# Side-chain changes in a minibinder against a biotin-requiring enzyme domain protein

A phenylalanine sat in the middle of the site, on a face of β-strands lined with aliphatic side chains and tyrosines. The target was a biotin-requiring enzyme domain protein from Verrucomicrobiota, and the binder was a 77-residue minibinder with three helices. All structures and binding outcomes here came from computation, and none was measured.

Target sequence: MKYETTAGSDTYIIEVDDDGSVVIDGKSVDCDFQQQSTDPNLYSLLLDKQSYDLRITDQDEALNVLIEGDNIEVKVTDERSRRLAGIKKKLGQGDGDILLKAPMPGLIIDTLVKKGDQVQLDQPLVILESMKMHNEFKAPRNAVVKELRVKKGDKVQRNETMVILS

Starting binder sequence: SLDFEEEFRRMRRRMEEARRAGDERSLRILQVLYGIGRAFRERAERGGEEARREAERFLNVMRAMTAYEERRARRRQ

A model of the two together, with the target as the first chain:
């Protein structure tokens, strides 16, 4: 199948065959996409000789993404859901405590903050090792550390709360 | 599933930004994801429940990778 897309005034032809091979403007690109059988939230990608292992979990109206040592929140909101979220924020219901939860089982490599610390947006808080990668968990906004529930060397389970921010 | 068109629009905007910035890596990654995403949507439109679920999972992969490539591009500068 051939697909056309544009970036500005430039046009690109992307061909995807039934076997999943990809050709961009006549040049073949190595790619592979697999969901792991042992954990359906885990994916392995090969995209143009770049390998990625990523974990994607749903959290309300967002995705929590672990990839290449980063934890990224990706908001997924249609127009209707965004309007409802805006109403809740105006009523002050959207500014409660933030629970930072482990998205998968792992080992706490380091804790970079302690109870009472004031933290800024994107400040690293905790380092979790899972699947032979360490992942930095960062503050999603300016906040104060209300609780630190983990310490270096702790093993955590999926959905275990590591840090509470207020 | 209906959100594929929105994500395709976001991906095209990111491709334009990557091209303007000379970021060939991000542009290539987004192009691959765009093509595979188009193929997944097409299969979901003519396939059954399993094809639709596979397409929805890949839509989330597209969202994740688009966000990651944007963050990576900022760090490159």
């Amino acid at each position: 199948m051939k697909y056309e897309t544009t970036a500005g005034s430039d046009t690109y032809i992307i061909e995807v065959d039934d076997d999943g091979s990809v050709v961009i403007d006549g040049k073949s690109v190595d790619c592979d996409f697999q969901q792991q059988s042992t954990d359906p939230n885990l994916y392995s990608l090969l995209l143009d000789k770049q390998s990625y292992d990523l974990r994607i979990t749903d959290q309300d109206e967002a995705l929590n993404v672990l990839i290449e040592g980063d934890n990224i929140e990706v908001k997924v909101t249609d127009e209707r859901s965004r309007r409802l979220a805006g109403i809740k924020k105006k009523l002050g219901q959207g500014d409660g405590d933030i629970l930072l939860k482990a998205p998968m089982p792992g080992l706490i490599i380091d804790t970079l903050v302690k109870k009472g610390d004031q933290v800024q947006l994107d400040q690293p808080l905790v380092i979790l090792e899972s699947m032979k990668m360490h992942n930095e968990f960062k503050a999603p906004r300016n906040a104060v550390v209300k609780e630190l529930r983990v310490k270096k060397g702790d093993k955590v389970q999926r959905n275990e709360t590591m840090v509470i921010l207020s | 599933s209906l959100d594929f068109e929105e994500e395709f629009r976001r991906m095209r905007r990111r491709m334009e930004e990557a091209r303007r910035a000379g970021d060939e890596r991000s542009l290539r990654i987004l192009q691959v994801l765009y093509g595979i995403g188009r193929a997944f949507r097409e299969r979901a439109e003519r396939g059954g429940e399993e094809a639709r679920r596979e397409a929805e999972r890949f839509l989330n992969v597209m969202r994740a990778m688009t966000a990651y490539e944007e963050r990576r591009a900022r760090r490159r500068q």

Each step made one change to the parent sequence, meaning the best design up to that point, and was compared with it.

Step 1. A64I enlarged an alanine on binder helix 3 that had rested against target I56 and V65. The variant was predicted to underperform the parent sequence by a wide margin and was dropped. It could not be placed on the target with confidence. The helix probably lay too close to the strands here to admit a branched side chain.

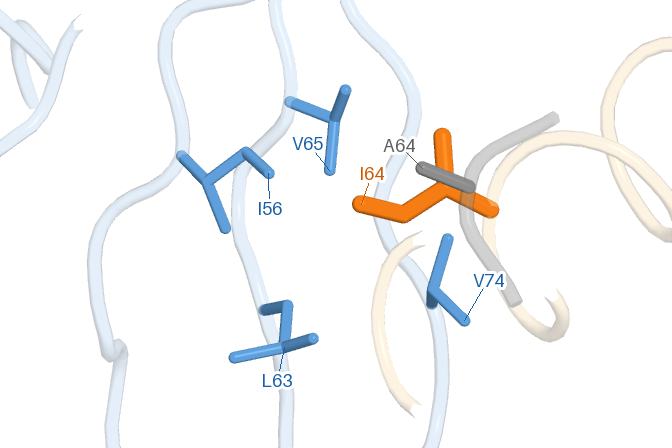
Binder change A64I near target I56, L63, V65 and V74, with the old side chain in gray, the new one in orange and target residues in blue. Throughout, dashed lines are the polar contacts of just the one model drawn; some don't hold up in repeat predictions, and the text doesn't count them.

Step 2. R57Q replaced a helix 3 arginine that had hydrogen-bonded to target Q35. Its predicted effect was to improve binding, and the variant became the parent sequence. The glutamine only grazed target Q35 and Y43. Elsewhere, binder R19 gained packing and a backbone hydrogen bond with target A7, and binder Q31 reached target I14. A shorter, neutral residue may have let the binder settle differently, though the local contacts did not explain the gain.

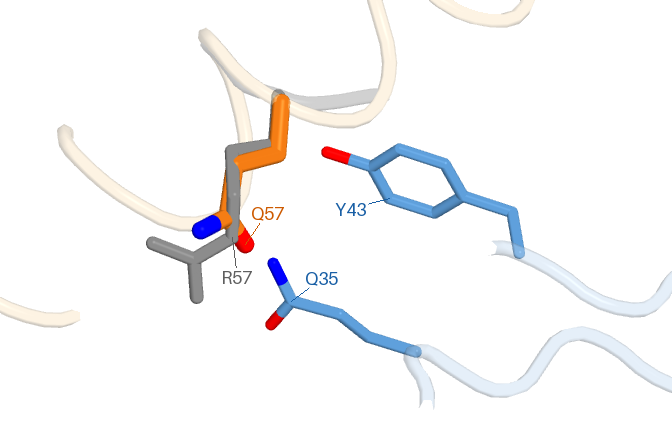
Binder change R57Q with target Q35 and Y43.

Step 3. R38E reversed the charge of a helix 2 residue lying against target Y3. The computed call was that binding stayed about flat, so the parent sequence stood. Glutamate still packed on Y3, while contact with target I14 passed from binder Q31 to Y34. The tyrosine ring probably met the hydrocarbon stem that both side chains share, leaving the charge unimportant.

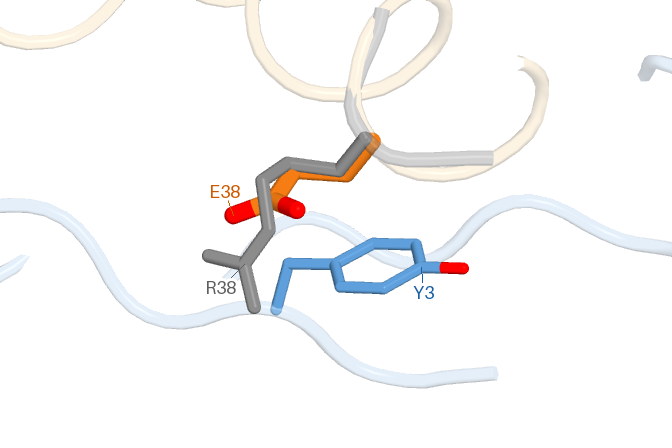
Binder change R38E beside target Y3.

Step 4. R75K altered an arginine near the end of helix 3 that had formed a salt bridge with target D70. Predicted binding was essentially unaffected, and arginine was kept. The lysine left D70 and lay against target D122, close to the like charge of target K138. Either the original bridge was worth little, or the new contact made up for it.

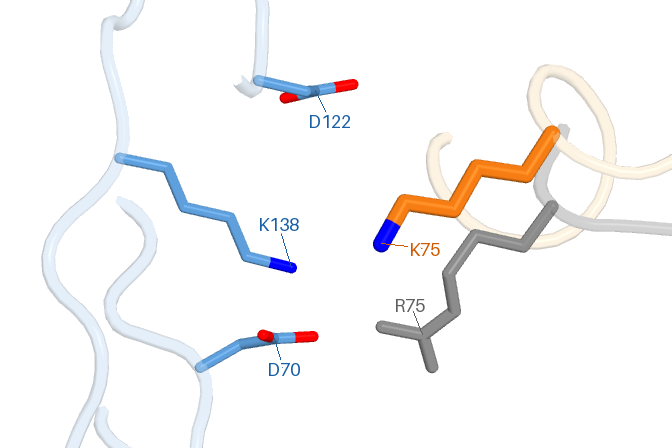
Binder change R75K with target D70, D122 and K138.

Step 5. R25F put an aromatic ring on helix 2 where arginine had hydrogen-bonded to target Q50 and Y52 and packed against Q50. Modelled affinity fell far below that of the parent sequence, and the change was discarded. No reliable bound arrangement emerged. Phenylalanine cannot make those hydrogen bonds, and its rigid ring may have fitted this polar spot poorly.

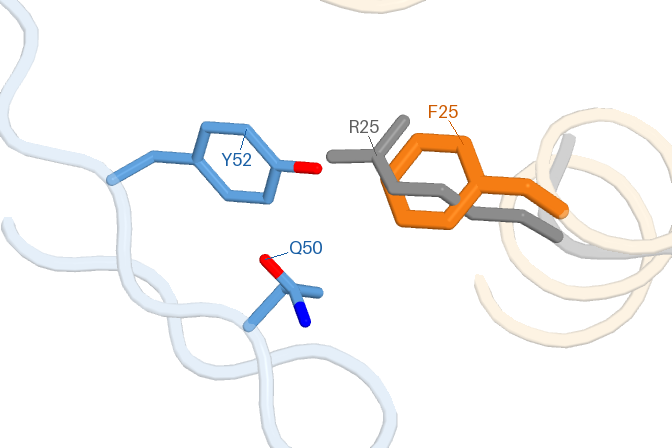
Binder change R25F near target Q50 and Y52.

Step 6. A67W introduced tryptophan at a helix 3 alanine that had only brushed target I72 and V74. The variant was predicted to perform far worse than the parent sequence and was not kept. Its position on the target was uncertain. The light contact of the alanine apparently did not mean there was room for an indole ring.

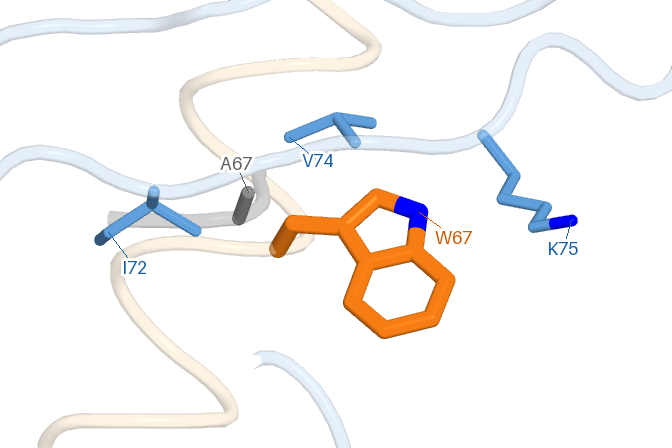
Binder change A67W near target I72, V74 and K75.

Step 7. Y68E replaced a helix 3 tyrosine that had packed against target Y52, I67, E68 and I72. The computed effect was a large reduction in binding, so tyrosine stayed. The variant gave no trustworthy complex. The likely costs were the loss of a broad ring over hydrophobic side chains and the arrival of a negative charge near target E68 and D70.

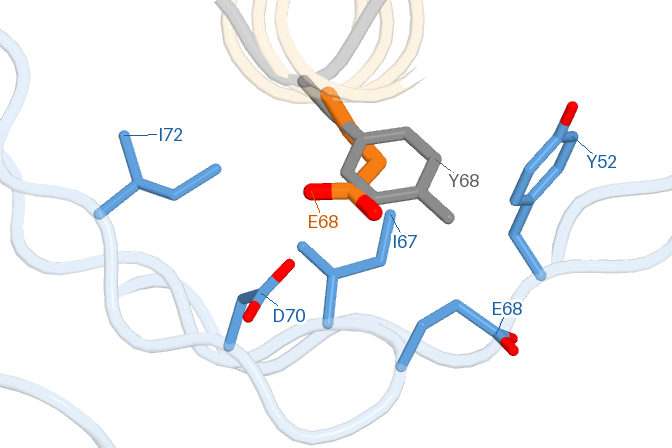
Binder change Y68E, laid onto the earlier design's pose, with target Y52, I67, E68, D70 and I72.

Step 8. E6T shortened and neutralized a helix 1 glutamate that had formed a salt bridge with target R82. Predicted binding came out roughly flat, and the parent sequence was retained. Threonine made no lasting contact with the target, and binder Q31 lost touch with target I14. The bridge probably contributed little, as is common for ion pairs open to water.

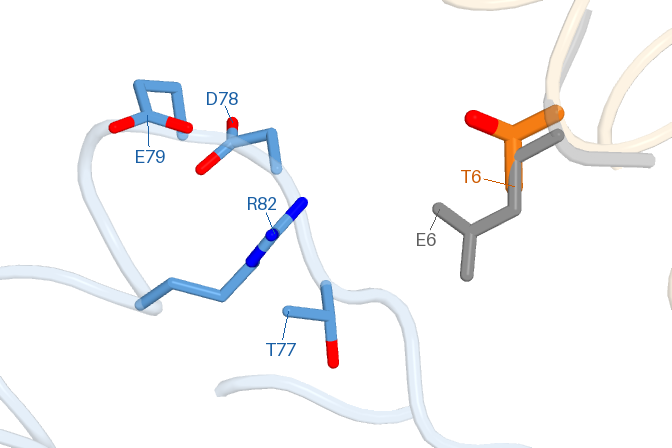
Binder change E6T near target T77, D78, E79 and R82.

Step 9. D3N removed the charge from an aspartate early in helix 1 that had no persistent target contact. The bottom line was about the same predicted binding, and the change was not adopted. Asparagine also stayed clear of the target. The position seemed too peripheral for its charge to matter, even with target D78 and E79 in the vicinity.

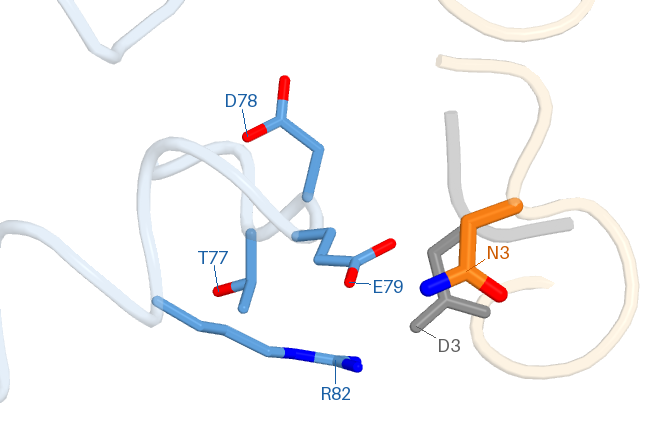
Binder change D3N near target T77, D78, E79 and R82.

Step 10. L33N placed a polar amide on helix 2 where leucine had packed against target L47. Predicted affinity decreased sharply, and leucine was kept. Asparagine made only glancing contact with target L45 and L47. Binder V61 also lost target L45, and binder R19 lost its packing and hydrogen bond with target A7. A shorter, polar residue among leucines probably loosened the fit well beyond its own position.

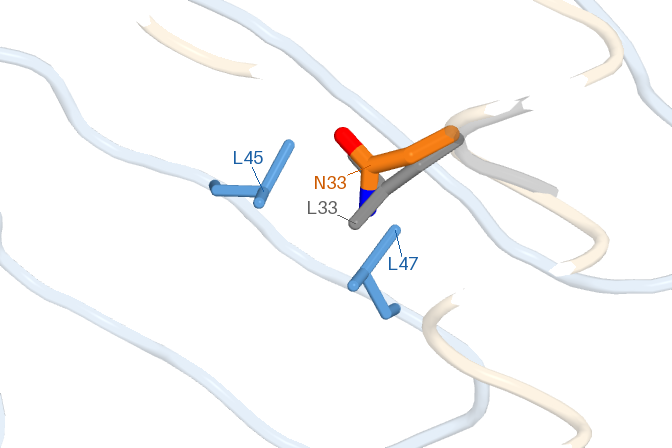
Binder change L33N with target L45 and L47.

Step 11. M65F exchanged a helix 3 methionine that had lain against target L45, Y52 and L54 for phenylalanine. The variant was predicted to underperform the parent sequence and was set aside. The ring kept L45 and Y52 and reached target L47 and I67, but lost L54. Binder R28 gained target V29, while binder F40 came away from target F33. Flexible methionine may have followed this surface better than a rigid ring could.

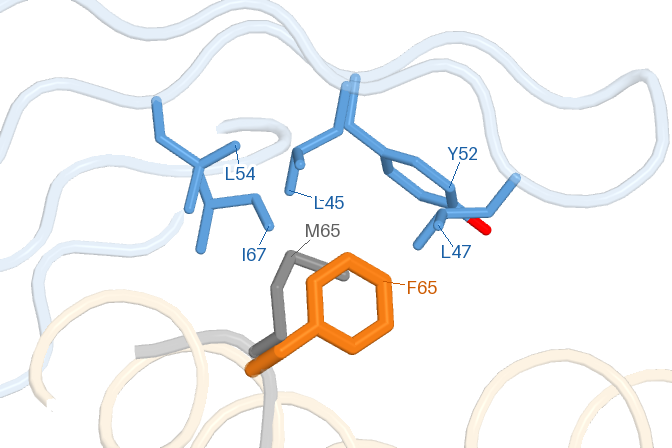
Binder change M65F with target L45, L47, Y52, L54 and I67.

Step 12. Q31L substituted leucine for a helix 2 glutamine that had packed against target Y12, I14 and I24. Binding was predicted to improve, and this variant became the parent sequence. Leucine touched the same residues, and binder L27 now also reached Y12. The gain probably came from covering a hydrophobic patch with a nonpolar side chain of similar size, which avoided burying an amide.

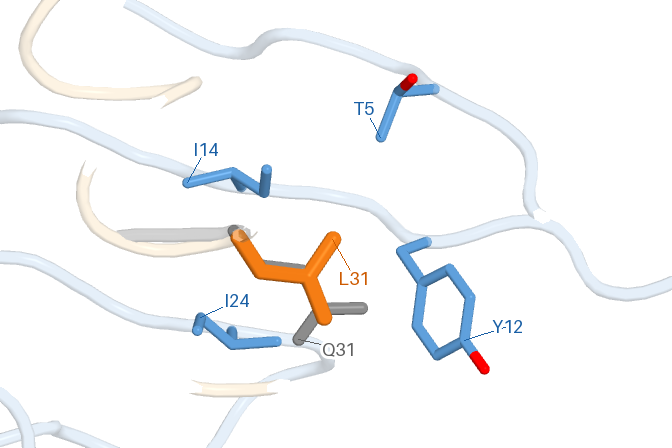
Binder change Q31L with target T5, Y12, I14 and I24.

Step 13. F40L removed a helix 2 aromatic ring that had rested on target F33, the central phenylalanine. The computed call was roughly level binding, so the parent sequence stood. Leucine held no steady contact with the target, while binder V32 gained packing on target L47. The contact between the rings seemed dispensable in this background, perhaps offset by the packing nearby.

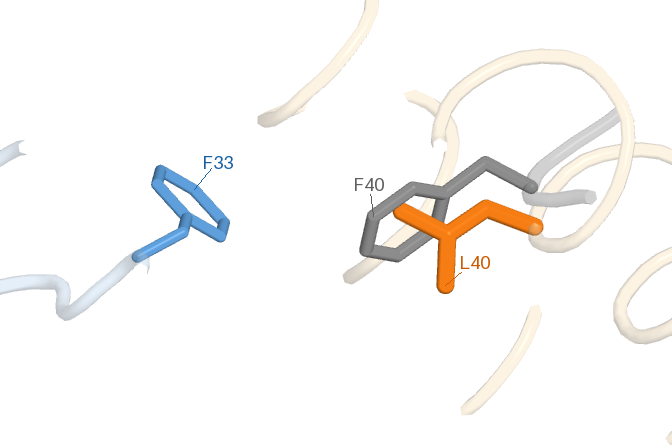
Binder change F40L beside target F33.

Step 14. E6R reversed the charge of the helix 1 glutamate paired with target R82. Predicted binding was little affected, and glutamate remained. The arginine hydrogen-bonded to the backbone of target T77 while sitting near the like charge of R82. Together with step 8, this suggested that the salt bridge mattered little, since acidic, neutral and basic residues all fared alike.

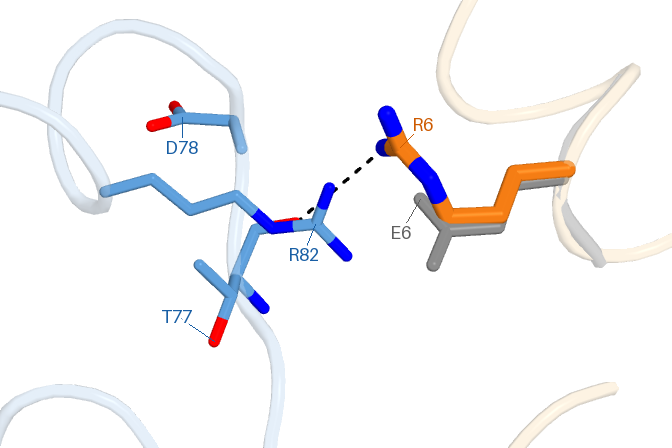
Binder change E6R with target T77, D78 and R82.

Step 15. F58T put a small polar residue on helix 3 in place of a phenylalanine that had packed against target F33. Modelled affinity dropped steeply, and the change was rejected. The binder no longer took up a dependable position on the target. Threonine probably left F33 poorly covered, and as a β-branched residue it may also have weakened the helix.

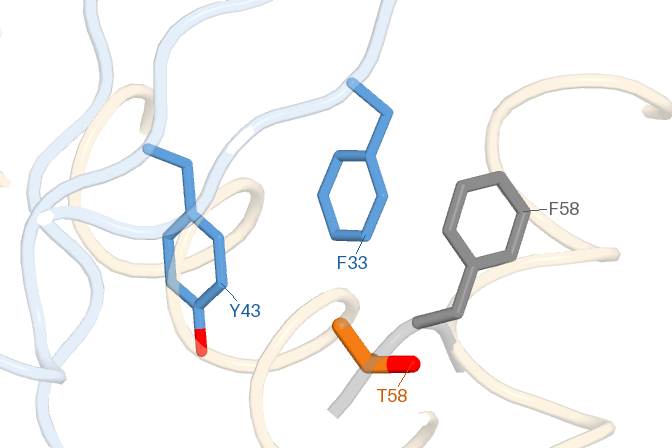
Binder change F58T, laid onto the earlier design's pose, with target F33 and Y43.

Step 16. I36W enlarged a helix 2 isoleucine that had packed against target V22. The variant was predicted to outperform the parent sequence and replaced it. Tryptophan kept V22, extended over target C31, D32, F33 and L47, and hydrogen-bonded to the backbone of target G20. Binder V32 gained target L47, although binder L27 lost target Y12. The indole apparently filled space that isoleucine had left open, with a partner available for its ring NH.

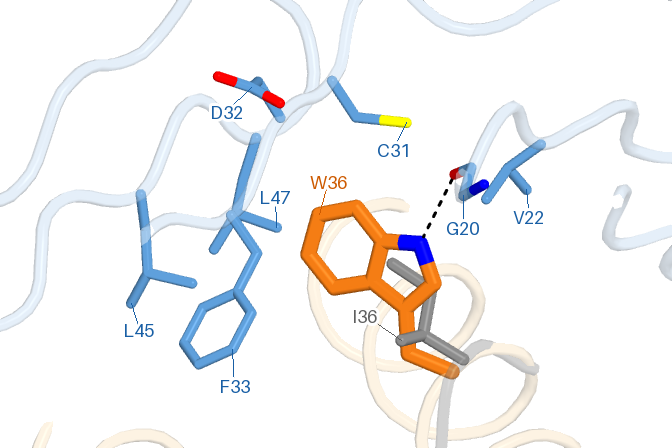
Binder change I36W with target G20, V22, C31, D32, F33, L45 and L47.

Step 17. F40M gave helix 2 a flexible methionine in place of the ring lying on target F33. The predicted effect was to reduce binding, so phenylalanine stayed. Methionine only skimmed F33. Binder W36 lost its hydrogen bond to target G20, and binder V32 and E6 lost target C31 and R82, respectively. New contacts, including binder W36 with target L45 and binder Q57 with target F33, did not compensate. F40 may have helped position W36, which was absent when leucine was tolerated in step 13, but the two steps differed in both substitution and background.

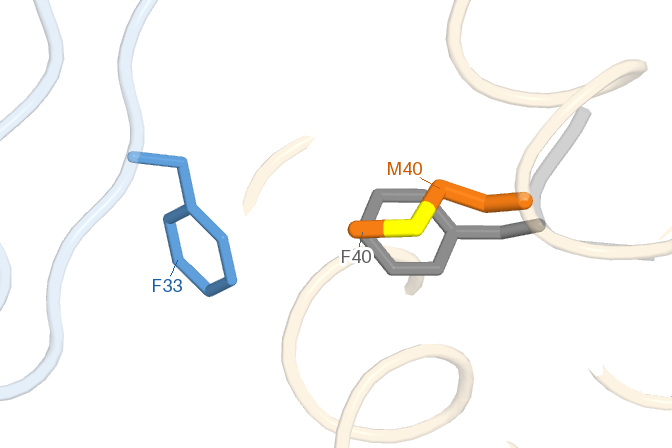
Binder change F40M beside target F33.

Step 18. R38E was tried again at the helix 2 arginine packed against target Y3, now with L31 and W36 present. Predicted binding was about flat, and arginine was retained. Glutamate again lay against Y3, while binder E16 gained target A7 and binder L27 regained target Y12. The agreement with step 3 suggested that this contact depended little on charge.

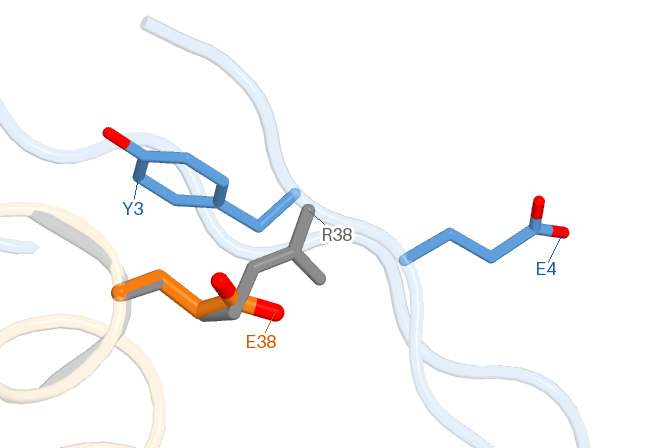
Binder change R38E with target Y3 and E4.

The best design overall was the one from step 16, carrying R57Q, Q31L and I36W. It was predicted to bind far better than the starting design, and its interface was modelled with confidence.

Final binder sequence: SLDFEEEFRRMRRRMEEARRAGDERSLRILLVLYGWGRAFRERAERGGEEARREAEQFLNVMRAMTAYEERRARRRQ

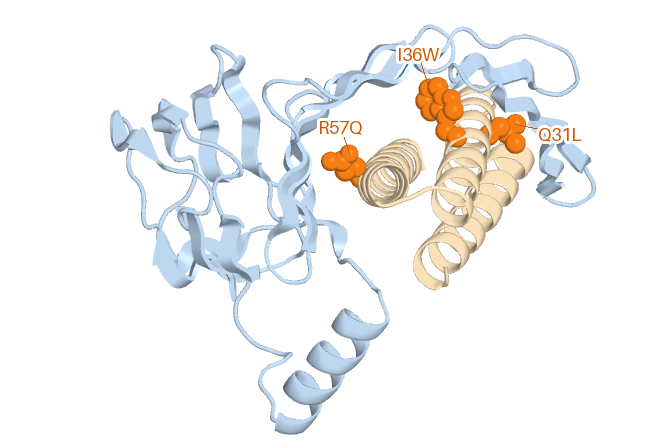
The whole final complex, with the target in pale blue, the binder in pale orange and the side chains that differ from the start as orange spheres.

The predictions favored a binder that covered the target's strands with well-fitted hydrophobic side chains from helices 2 and 3. On helix 2, that meant leucine at 31 against target Y12, I14 and I24, leucine at 33 against target L47, and tryptophan at 36 reaching from the target G20 backbone to F33. With W36 present, phenylalanine was preferred to methionine at 40. On helix 3, they favored phenylalanine at 58 against target F33, flexible methionine at 65 near target L54, and tyrosine at 68 over target Y52, I67 and I72.

Among the polar binder positions, the predictions favored a hydrogen-bonding arginine at 25 beside target Q50, and glutamine over arginine at 57. Positions 3, 6, 38 and 75 tolerated the changes tried, including charge reversal at 6 and 38. The changes to avoid, by these predictions, were bulky replacements for the alanines at 64 and 67, phenylalanine at 25 or 65, and smaller polar or charged residues at 33, 58 and 68.